# Mutating a minibinder against MinC

The target was MinC from Schleiferilactobacillus.

Target sequence: MASATLKGRKDGYEVQLDDAASFADNLTDLGGLLRQVHEAQAALHEDQANFVIVTGRRLLTPDQEIAVRALLDPYPHFQITAFKAAVMDAHDLSPLIRQTHVPVAIGVIRSGQERQFDGDVLFIGALHHGGVLKARGSVFLLGEAAGVIHAGYPDDAEAVVVGDLTGATQVRIADMVDIVDQANTHLTATSFAYVNDLHAIDYSECINLRQMRPRLYAQMEE

Starting binder sequence: MSKRVKARIYVSDVDNPLSERYVLDVEADLEDVKEFIEELKKRGGEVVVIGGKRKRITVELLD

Here is the predicted structure of the unmutated complex.
Amino acid sequence: MASATLKGRKDGYEVQLDDAASFADNLTDLGGLLRQVHEAQAALHEDQANFVIVTGRRLLTPDQEIAVRALLDPYPHFQITAFKAAVMDAHDLSPLIRQTHVPVAIGVIRSGQERQFDGDVLFIGALHHGGVLKARGSVFLLGEAAGVIHAGYPDDAEAVVVGDLTGATQVRIADMVDIVDQANTHLTATSFAYVNDLHAIDYSECINLRQMRPRLYAQMEE
Amino acid sequence: MSKRVKARIYVSDVDNPLSERYVLDVEADLEDVKEFIEELKKRGGEVVVIGGKRKRITVELLD
Repeated sequence: MASATLKGRKDGYEVQLDDAASFADNLTDLGGLLRQVHEAQAALHEDQANFVIVTGRRLLTPDQEIAVRALLDPYPHFQITAFKAAVMDAHDLSPLIRQTHVPVAIGVIRSGQERQFDGDVLFIGALHHGGVLKARGSVFLLGEAAGVIHAGYPDDAEAVVVGDLTGATQVRIADMVDIVDQANTHLTATSFAYVNDLHAIDYSECINLRQMRPRLYAQMEE
Repeated sequence: MSKRVKARIYVSDVDNPLSERYVLDVEADLEDVKEFIEELKKRGGEVVVIGGKRKRITVELLD
């Protein structure tokens, strides 16, 4: 069985890379498929081909994605529009968490500890009860947040806190404070914190973040 | 001198290790990465709720 197979779609091609085969075999077989598509397009006088790479239960590393993209170098009218693995909830990975332009920190902040950042930060780790994470910009969290999160210190009311805040004790933005408790039913694992037009901390869903803070997204997408 | 290392972050559903997905590479102090790895061991690998589901974070040290 070939380790790469091709399906035609209305808007391009879907390539399945067999996750039981070696990645080297995947690359070899894909190279052959791309040549076949190129020859078929010459016969049909088509200008471009779009590919979605589906990898089943194999999640490609960045180096592997680069190697796959390099196979398209001989074919300037071919492009890869997406890499997809086995079905995952679309909310599992926020595009904001995957971006590389926000400084990233990793670690554990324990009771009585405070970590402070000079701008925006993506914090990967655990913030324990009694710990404090403080940043001059927006805070993006991957991990447990049980302590105090302070974005926009001291006076940036446009800063946001994105992540699972349901376990936090306090959320602070600029000089505003919200004490998080179970009585606050507006907060879910997919919420973010912001300062509303009444200068109070409020919560909205991350799906609304682009519309509510478009400047933040413009910086990340450049 | 603190030693800087690259760490690769993966996330999976707690109930489905085959759902593991690459998230990003991060450059950080080795001691910070070790401390987080030890924290994950204490929890059995579960750290977060993302999108309403419990998730396991896995950290792989790179060269």

Nothing was tested in the lab: all structures and effects on binding here are a model's predictions.

1. Y22L with G51A scored far below the starting design, which remained the reference. The binder's Tyr22, on strand 2, had rested against the target's Leu59 and Pro62, while its loop residue Gly51 had only grazed the target's His91 and Thr190. The variant could not be placed reliably on MinC. Losing the aromatic ring or restricting a flexible glycine might have been responsible.

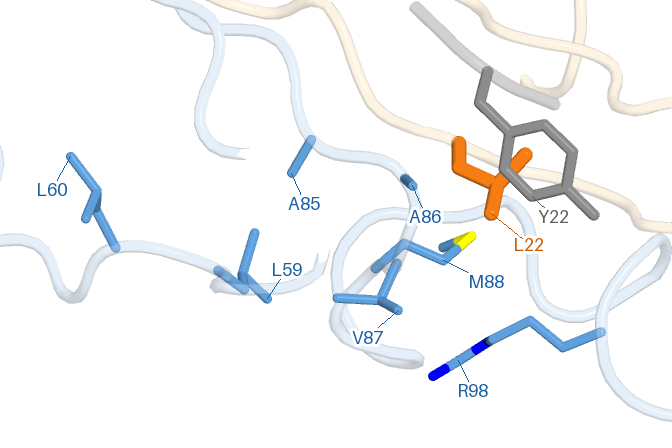
Y22L near the target's Leu59 and Met88, with the old side chain gray, the new one orange and target residues blue. In every panel, a dashed line is a polar contact in that particular model; the description keeps to bonds found in a majority of the models.

2. I9A and E20L together were predicted to be very damaging. The binder's Ile9, on strand 1, had brushed the target's Ile106, Ile124 and Leu142, and its loop residue Glu20 had no regular partner. No convincing complex emerged. Alanine may have left a cavity near this hydrophobic patch, though such light contacts hardly explain the whole loss.

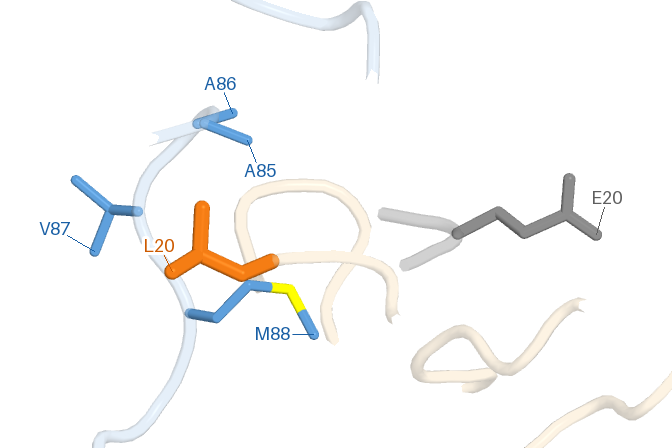
E20L, overlaid on the earlier pose, near the target's Ala86, Val87 and Met88.

3. R43N with K55L was inferior by the score. On the binder's helix, Arg43 had formed a salt bridge with the target's Glu144, which the short, neutral asparagine did not replace. Leu55, on strand 4, added only a glancing contact with the target's Leu142. The binder also shifted, bringing its Val49 against the target's Ala189 but pulling its Arg8 and Tyr22 from their partners. The lost charge pair was a plausible cost.

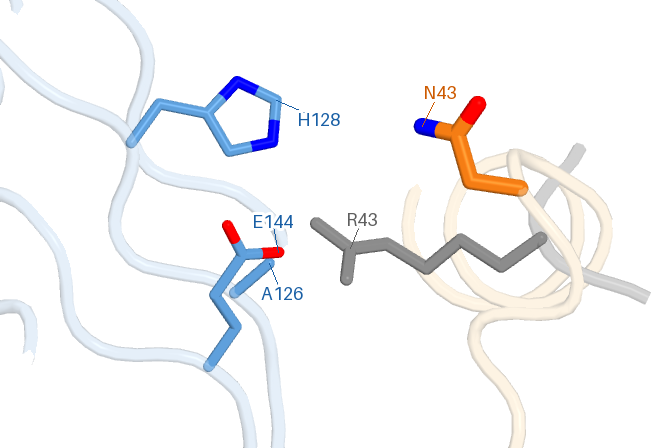
R43N beside the target's Ala126, His128 and Glu144.

4. The combination of P17I, V47I and V48I scored below the reference. The binder's loop position 17 stayed off the interface. On its strand 3, Ile47 met the target's Gly143 as valine had, and Ile48 remained peripheral, skimming Asp164 in place of Leu142. The extra bulk thus brought no firm new contact, while the binder's Val33 lost the target's Ile106.

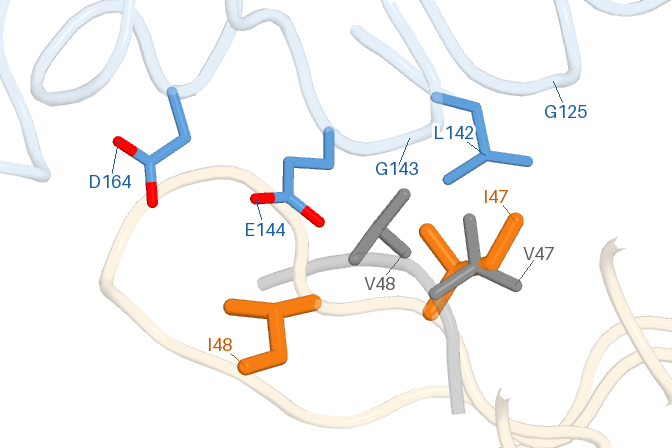
V48I and V47I near the target's Leu142, Gly143, Glu144 and Asp164, with the old binder overlaid on the new pose.

5. R21Q, E35D and V48T were jointly predicted to be helpful, and this variant became the reference. In a binder loop, Gln21 kept arginine's contact with the target's Leu59 but dropped Met88. On the helix, Asp35 preserved both the contact with the target's Val108 and the salt bridge to Arg110. Thr48 settled against the target's Asp164, a neighbor that may suit its hydroxyl better than valine's methyl. The binder's Val49 also reached the target's Leu93, and its Lys42 was no longer close to the like-charged Arg110. Any of these could have contributed.

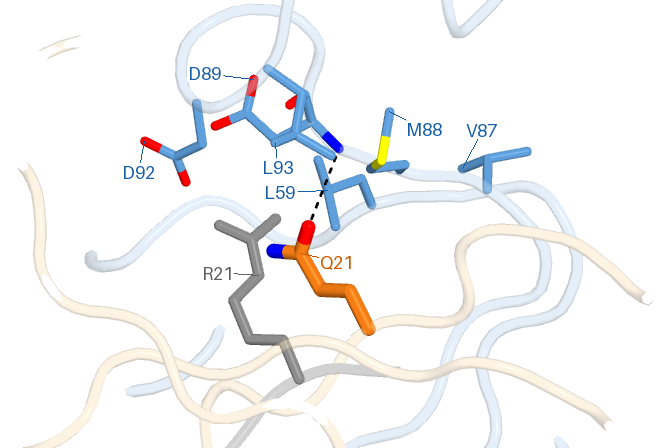
R21Q near the target's Leu59, Met88 and Asp89.

6. A variant carrying I9V, V14A and V49T proved inferior by the score. The binder's Val49, on strand 3, had lain against the target's Leu93 and Leu142, whereas threonine only brushed Leu141, Leu142 and Asp164. Hydrophobic contact was apparently surrendered without a hydrogen bond in return. The binder's Val9 and Val11 did engage the target's Ile124 and Leu142, respectively, but its Leu24 lost Val104. Loop position 14 had no lasting contact either way.

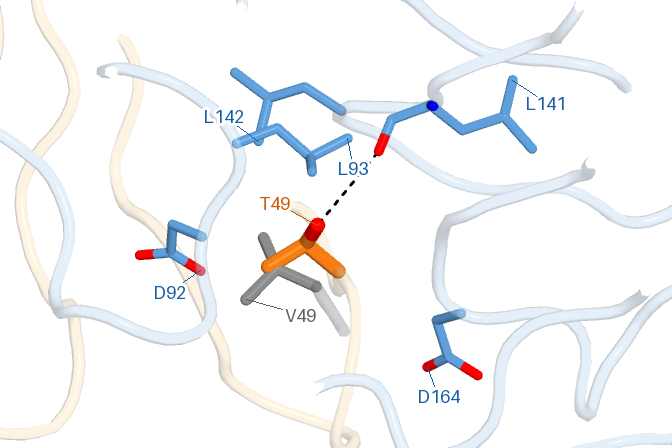
V49T among the target's Leu93, Leu141, Leu142 and Asp164.

7. Q21S, D35E and K55L were predicted to be very harmful as a set. The binder's Gln21 had touched the target's Leu59, its Asp35 had paired with Arg110, and its Lys55 had been free. The variant had no dependable binding position. Glutamate at 35 had formed the same salt bridge in the starting design, so suspicion fell more on the small serine or the added leucine, though neither was tested alone.

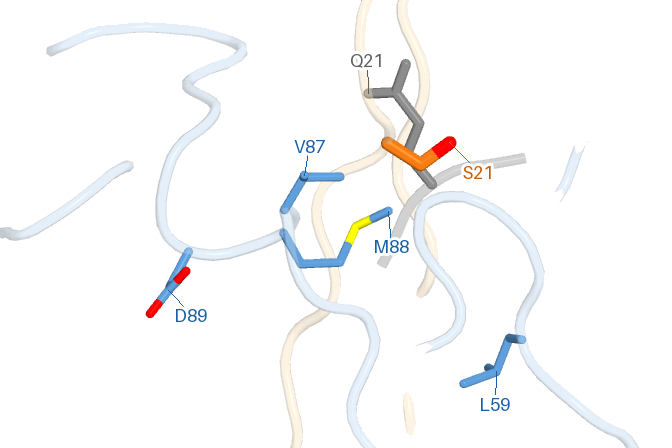
Q21S near the target's Leu59, Val87 and Met88.

8. V47I with I50F scored well below the reference. Both strand 3 positions kept their target partners, Gly143 for residue 47 and Gly163 and Cys206 for residue 50. However, the binder moved, separating its Asp32 from the target's Ile106 and its Val49 from Leu93. The larger side chains may have fitted only at the expense of contacts elsewhere.

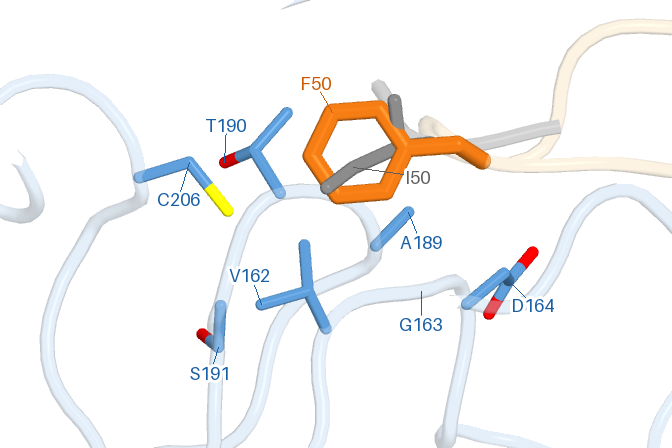
I50F beside the target's Gly163, Asp164 and Cys206.

9. Combining Y22D, D32V and I50V was predicted to be severely damaging. On the binder's helix, Asp32 had touched the target's Ile106 and formed a salt bridge with Arg115, a pairing valine cannot make. The binder's Ile50 had met the target's Gly163 and Cys206, while its Tyr22 had no consistent partner in this reference. No trustworthy complex was found. Besides the lost salt bridge, aspartate at 22 could have weakened strand 2, since it generally suits strands poorly.

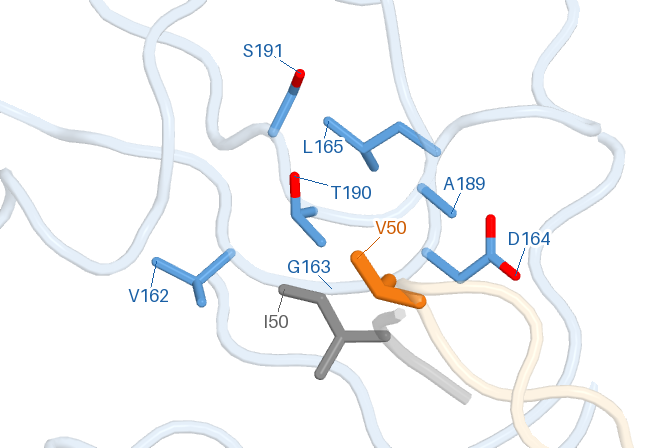
I50V, overlaid on the earlier pose, near the target's Val162, Gly163 and Asp164.

10. E46I with V49T scored above the reference and replaced it. The binder's Glu46, on strand 3, had made no lasting contact, but isoleucine lay against the target's Gly143 and Glu144, removing a negative charge from an acidic neighborhood. Thr49 exchanged the target's Leu93 and Leu142 for Ala189 and hydrogen bonds to Asp164, one through the backbone. The binder also gained a hydrogen bond from Thr48 to the target's Gly143 backbone, a salt bridge from Glu39 to Arg110 and contact from Ile9 to Ile124, although its Leu24 left Val104. V49T had formed no hydrogen bond in variant 6, so its value probably depended on how the strand was seated.

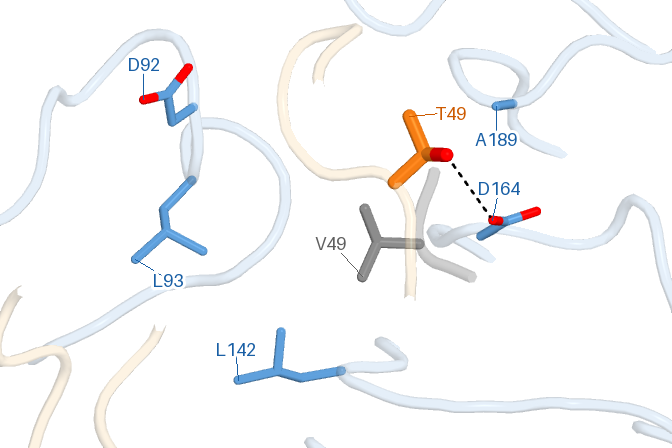
V49T near the target's Leu93, Leu142, Asp164 and Ala189.

11. V11I and I50F together were predicted to be harmful. The binder's Ile11, on strand 1, newly reached the target's Leu142. Where Ile50 had touched just Leu142, phenylalanine also met the target's Leu96, Ile97, Leu141 and Val162. Yet the binder shifted. Despite further gains, including a backbone hydrogen bond from its Gln21 to the target's Ala86, it lost the Glu39 salt bridge to Arg110 and the contacts of Ala28 with Ile106 and Ile46 with Gly143. As in variant 8, the ring may have displaced more useful interactions than it added.

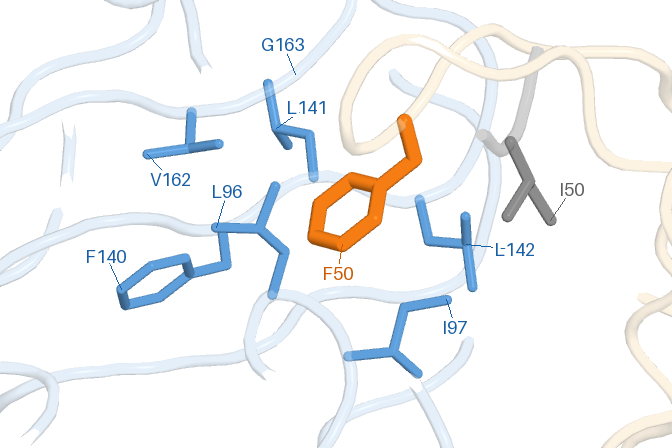
I50F among the target's Leu96, Ile97, Leu141, Leu142 and Val162.

12. The pair A28L and R43K scored below the reference. On the binder's strand 2, Ala28 had touched the target's Ile106, and leucine extended that to Val104 and Ala105. Lys43 kept the salt bridge to the target's Glu144. The binder slid, however, carrying its Ile46 from the target's Gly143 to Gly125. Leucine may have acted as a wedge, or lysine may have been a poorer anchor than arginine.

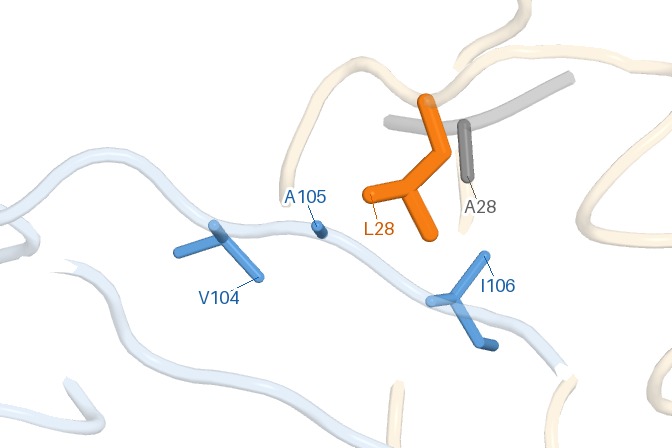
A28L against the target's Val104, Ala105 and Ile106.

13. L18D with D35F was far inferior by the score. The binder's loop residue Leu18 had rested on the target's Arg69 and Thr81, and aspartate held neither, despite the arginine's opposite charge. Phe35 gave up the salt bridge to the target's Arg110 and only grazed Val108. Both mutations removed contacts, and either could have driven the drop.

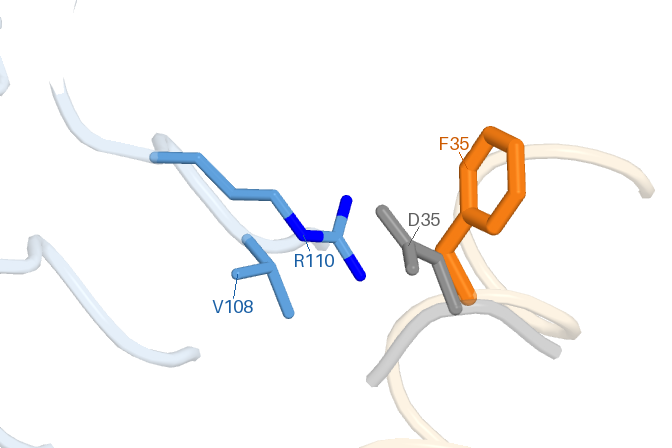
D35F beside the target's Val108 and Arg110.

14. S12I with V59A was predicted to be advantageous, and both mutations were carried into a new reference. The binder's position 12, on strand 1, had no stable target contact before or after. On strand 4, alanine lost the faint touch that Val59 had made with the target's Ile106. The contacts did not explain the gain, although isoleucine's preference for strands might have steadied the binder's fold.

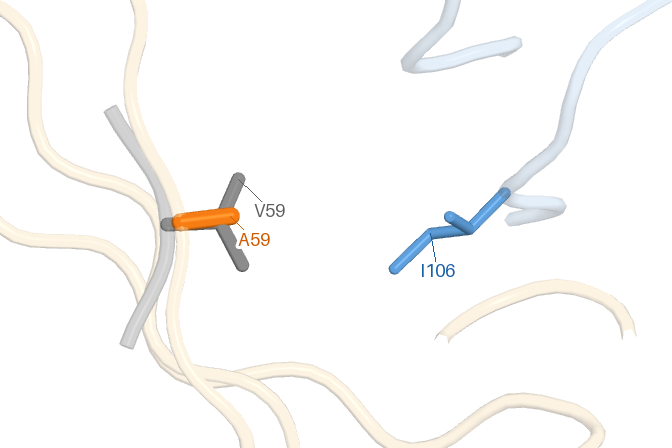
V59A near the target's Ile106.

15. Y22M plus D32W scored far below the reference. The binder's Tyr22 had by now come to lie against the target's Ile97, and methionine met Ala90 and Leu93 instead. Trp32 leaned on the target's Gly107 and Arg115, but without aspartate's salt bridge. The binder's Asp35 also lost the target's Val108, and its Ile50 lost Leu93. New contacts from its Val23 and Thr49, and less repulsion between its Glu39 and the target's Glu144, apparently did not compensate.

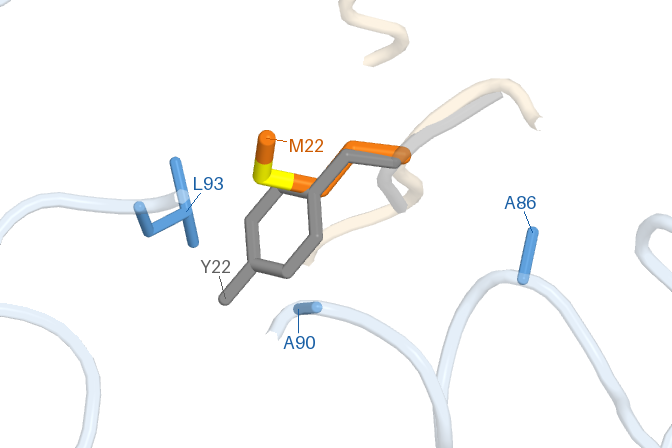
Y22M near the target's Ala86, Ala90 and Leu93, with the old binder overlaid on the new pose.

16. Together, Y22F and F36V were predicted to be highly damaging. The binder's Phe36 had reached from the helix across the target's Ile106, Gly107, Ile124 and Gly125, where the glycines leave room for a broad ring. The variant could not be positioned with any certainty. Valine was probably too small to cover that patch, though removing the hydroxyl from the binder's Tyr22, next to the target's Ile97, may also have mattered.

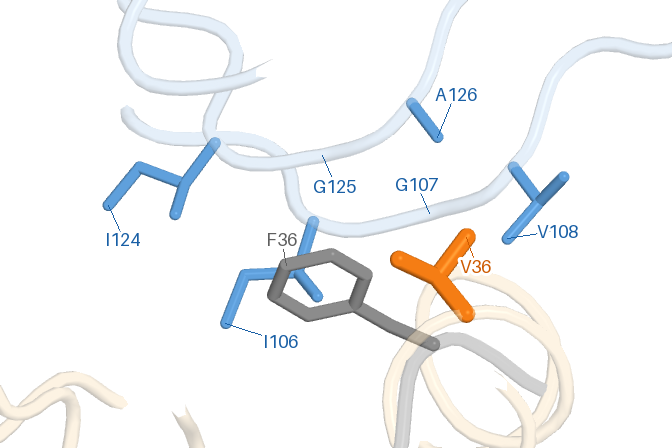
F36V, overlaid on the earlier pose, near the target's Ile106, Gly107, Ile124 and Gly125.

The best design overall was variant 14, carrying S12I, R21Q, E35D, E46I, V48T, V49T and V59A. It scored far above the start, and its interface was predicted with confidence.

Final binder sequence: MSKRVKARIYVIDVDNPLSEQYVLDVEADLEDVKDFIEELKKRGGIVTTIGGKRKRITAELLD

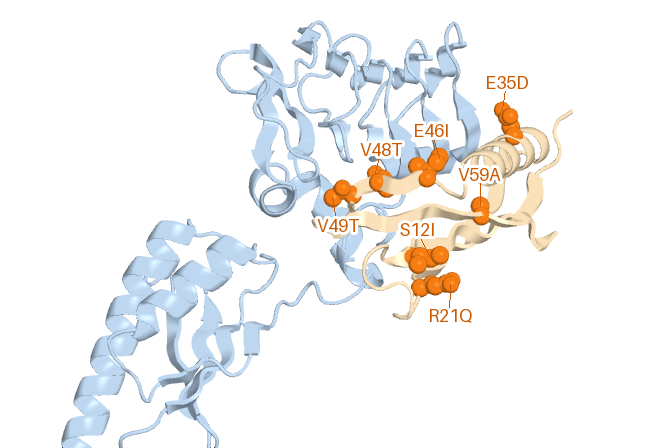
The final complex, with the target pale blue, the binder pale orange and side chains that differ from the start as orange spheres.

For this target, the predictions favored a hydrophobic center bordered by complementary charges. The binder's Phe36 covered the target's Ile106, Gly107, Ile124 and Gly125, supported by the smaller Ile9, Val26, Ala28 and Val33. Along the helix, the favored arrangement put acids at 32 and 35, facing the target's Arg115 and Arg110, and arginine at 43, facing Glu144. The binder's Glu39 hydrogen-bonded to the target's His128, though it stayed close to the like-charged Glu144.

On the binder's strand 3, the predictions favored isoleucine at 46 and threonines at 48 and 49, positioned to hydrogen-bond with the target's Gly143 and Asp164. Nearby, the binder's Ile50 and Ile57 supplied medium-sized hydrophobic side chains for the target's Leu142, and Ile50 also met Leu93. Tyrosine remained the choice at binder position 22, against the target's Ile97, since every variant replacing it scored far lower.

The predictions argued against shrinking the binder's Phe36, neutralizing its residues 32, 35 or 43, and adding bulk at 28, 47 or 50, even where that added contacts. Because mutations always came in groups, these preferences are inferences about each position.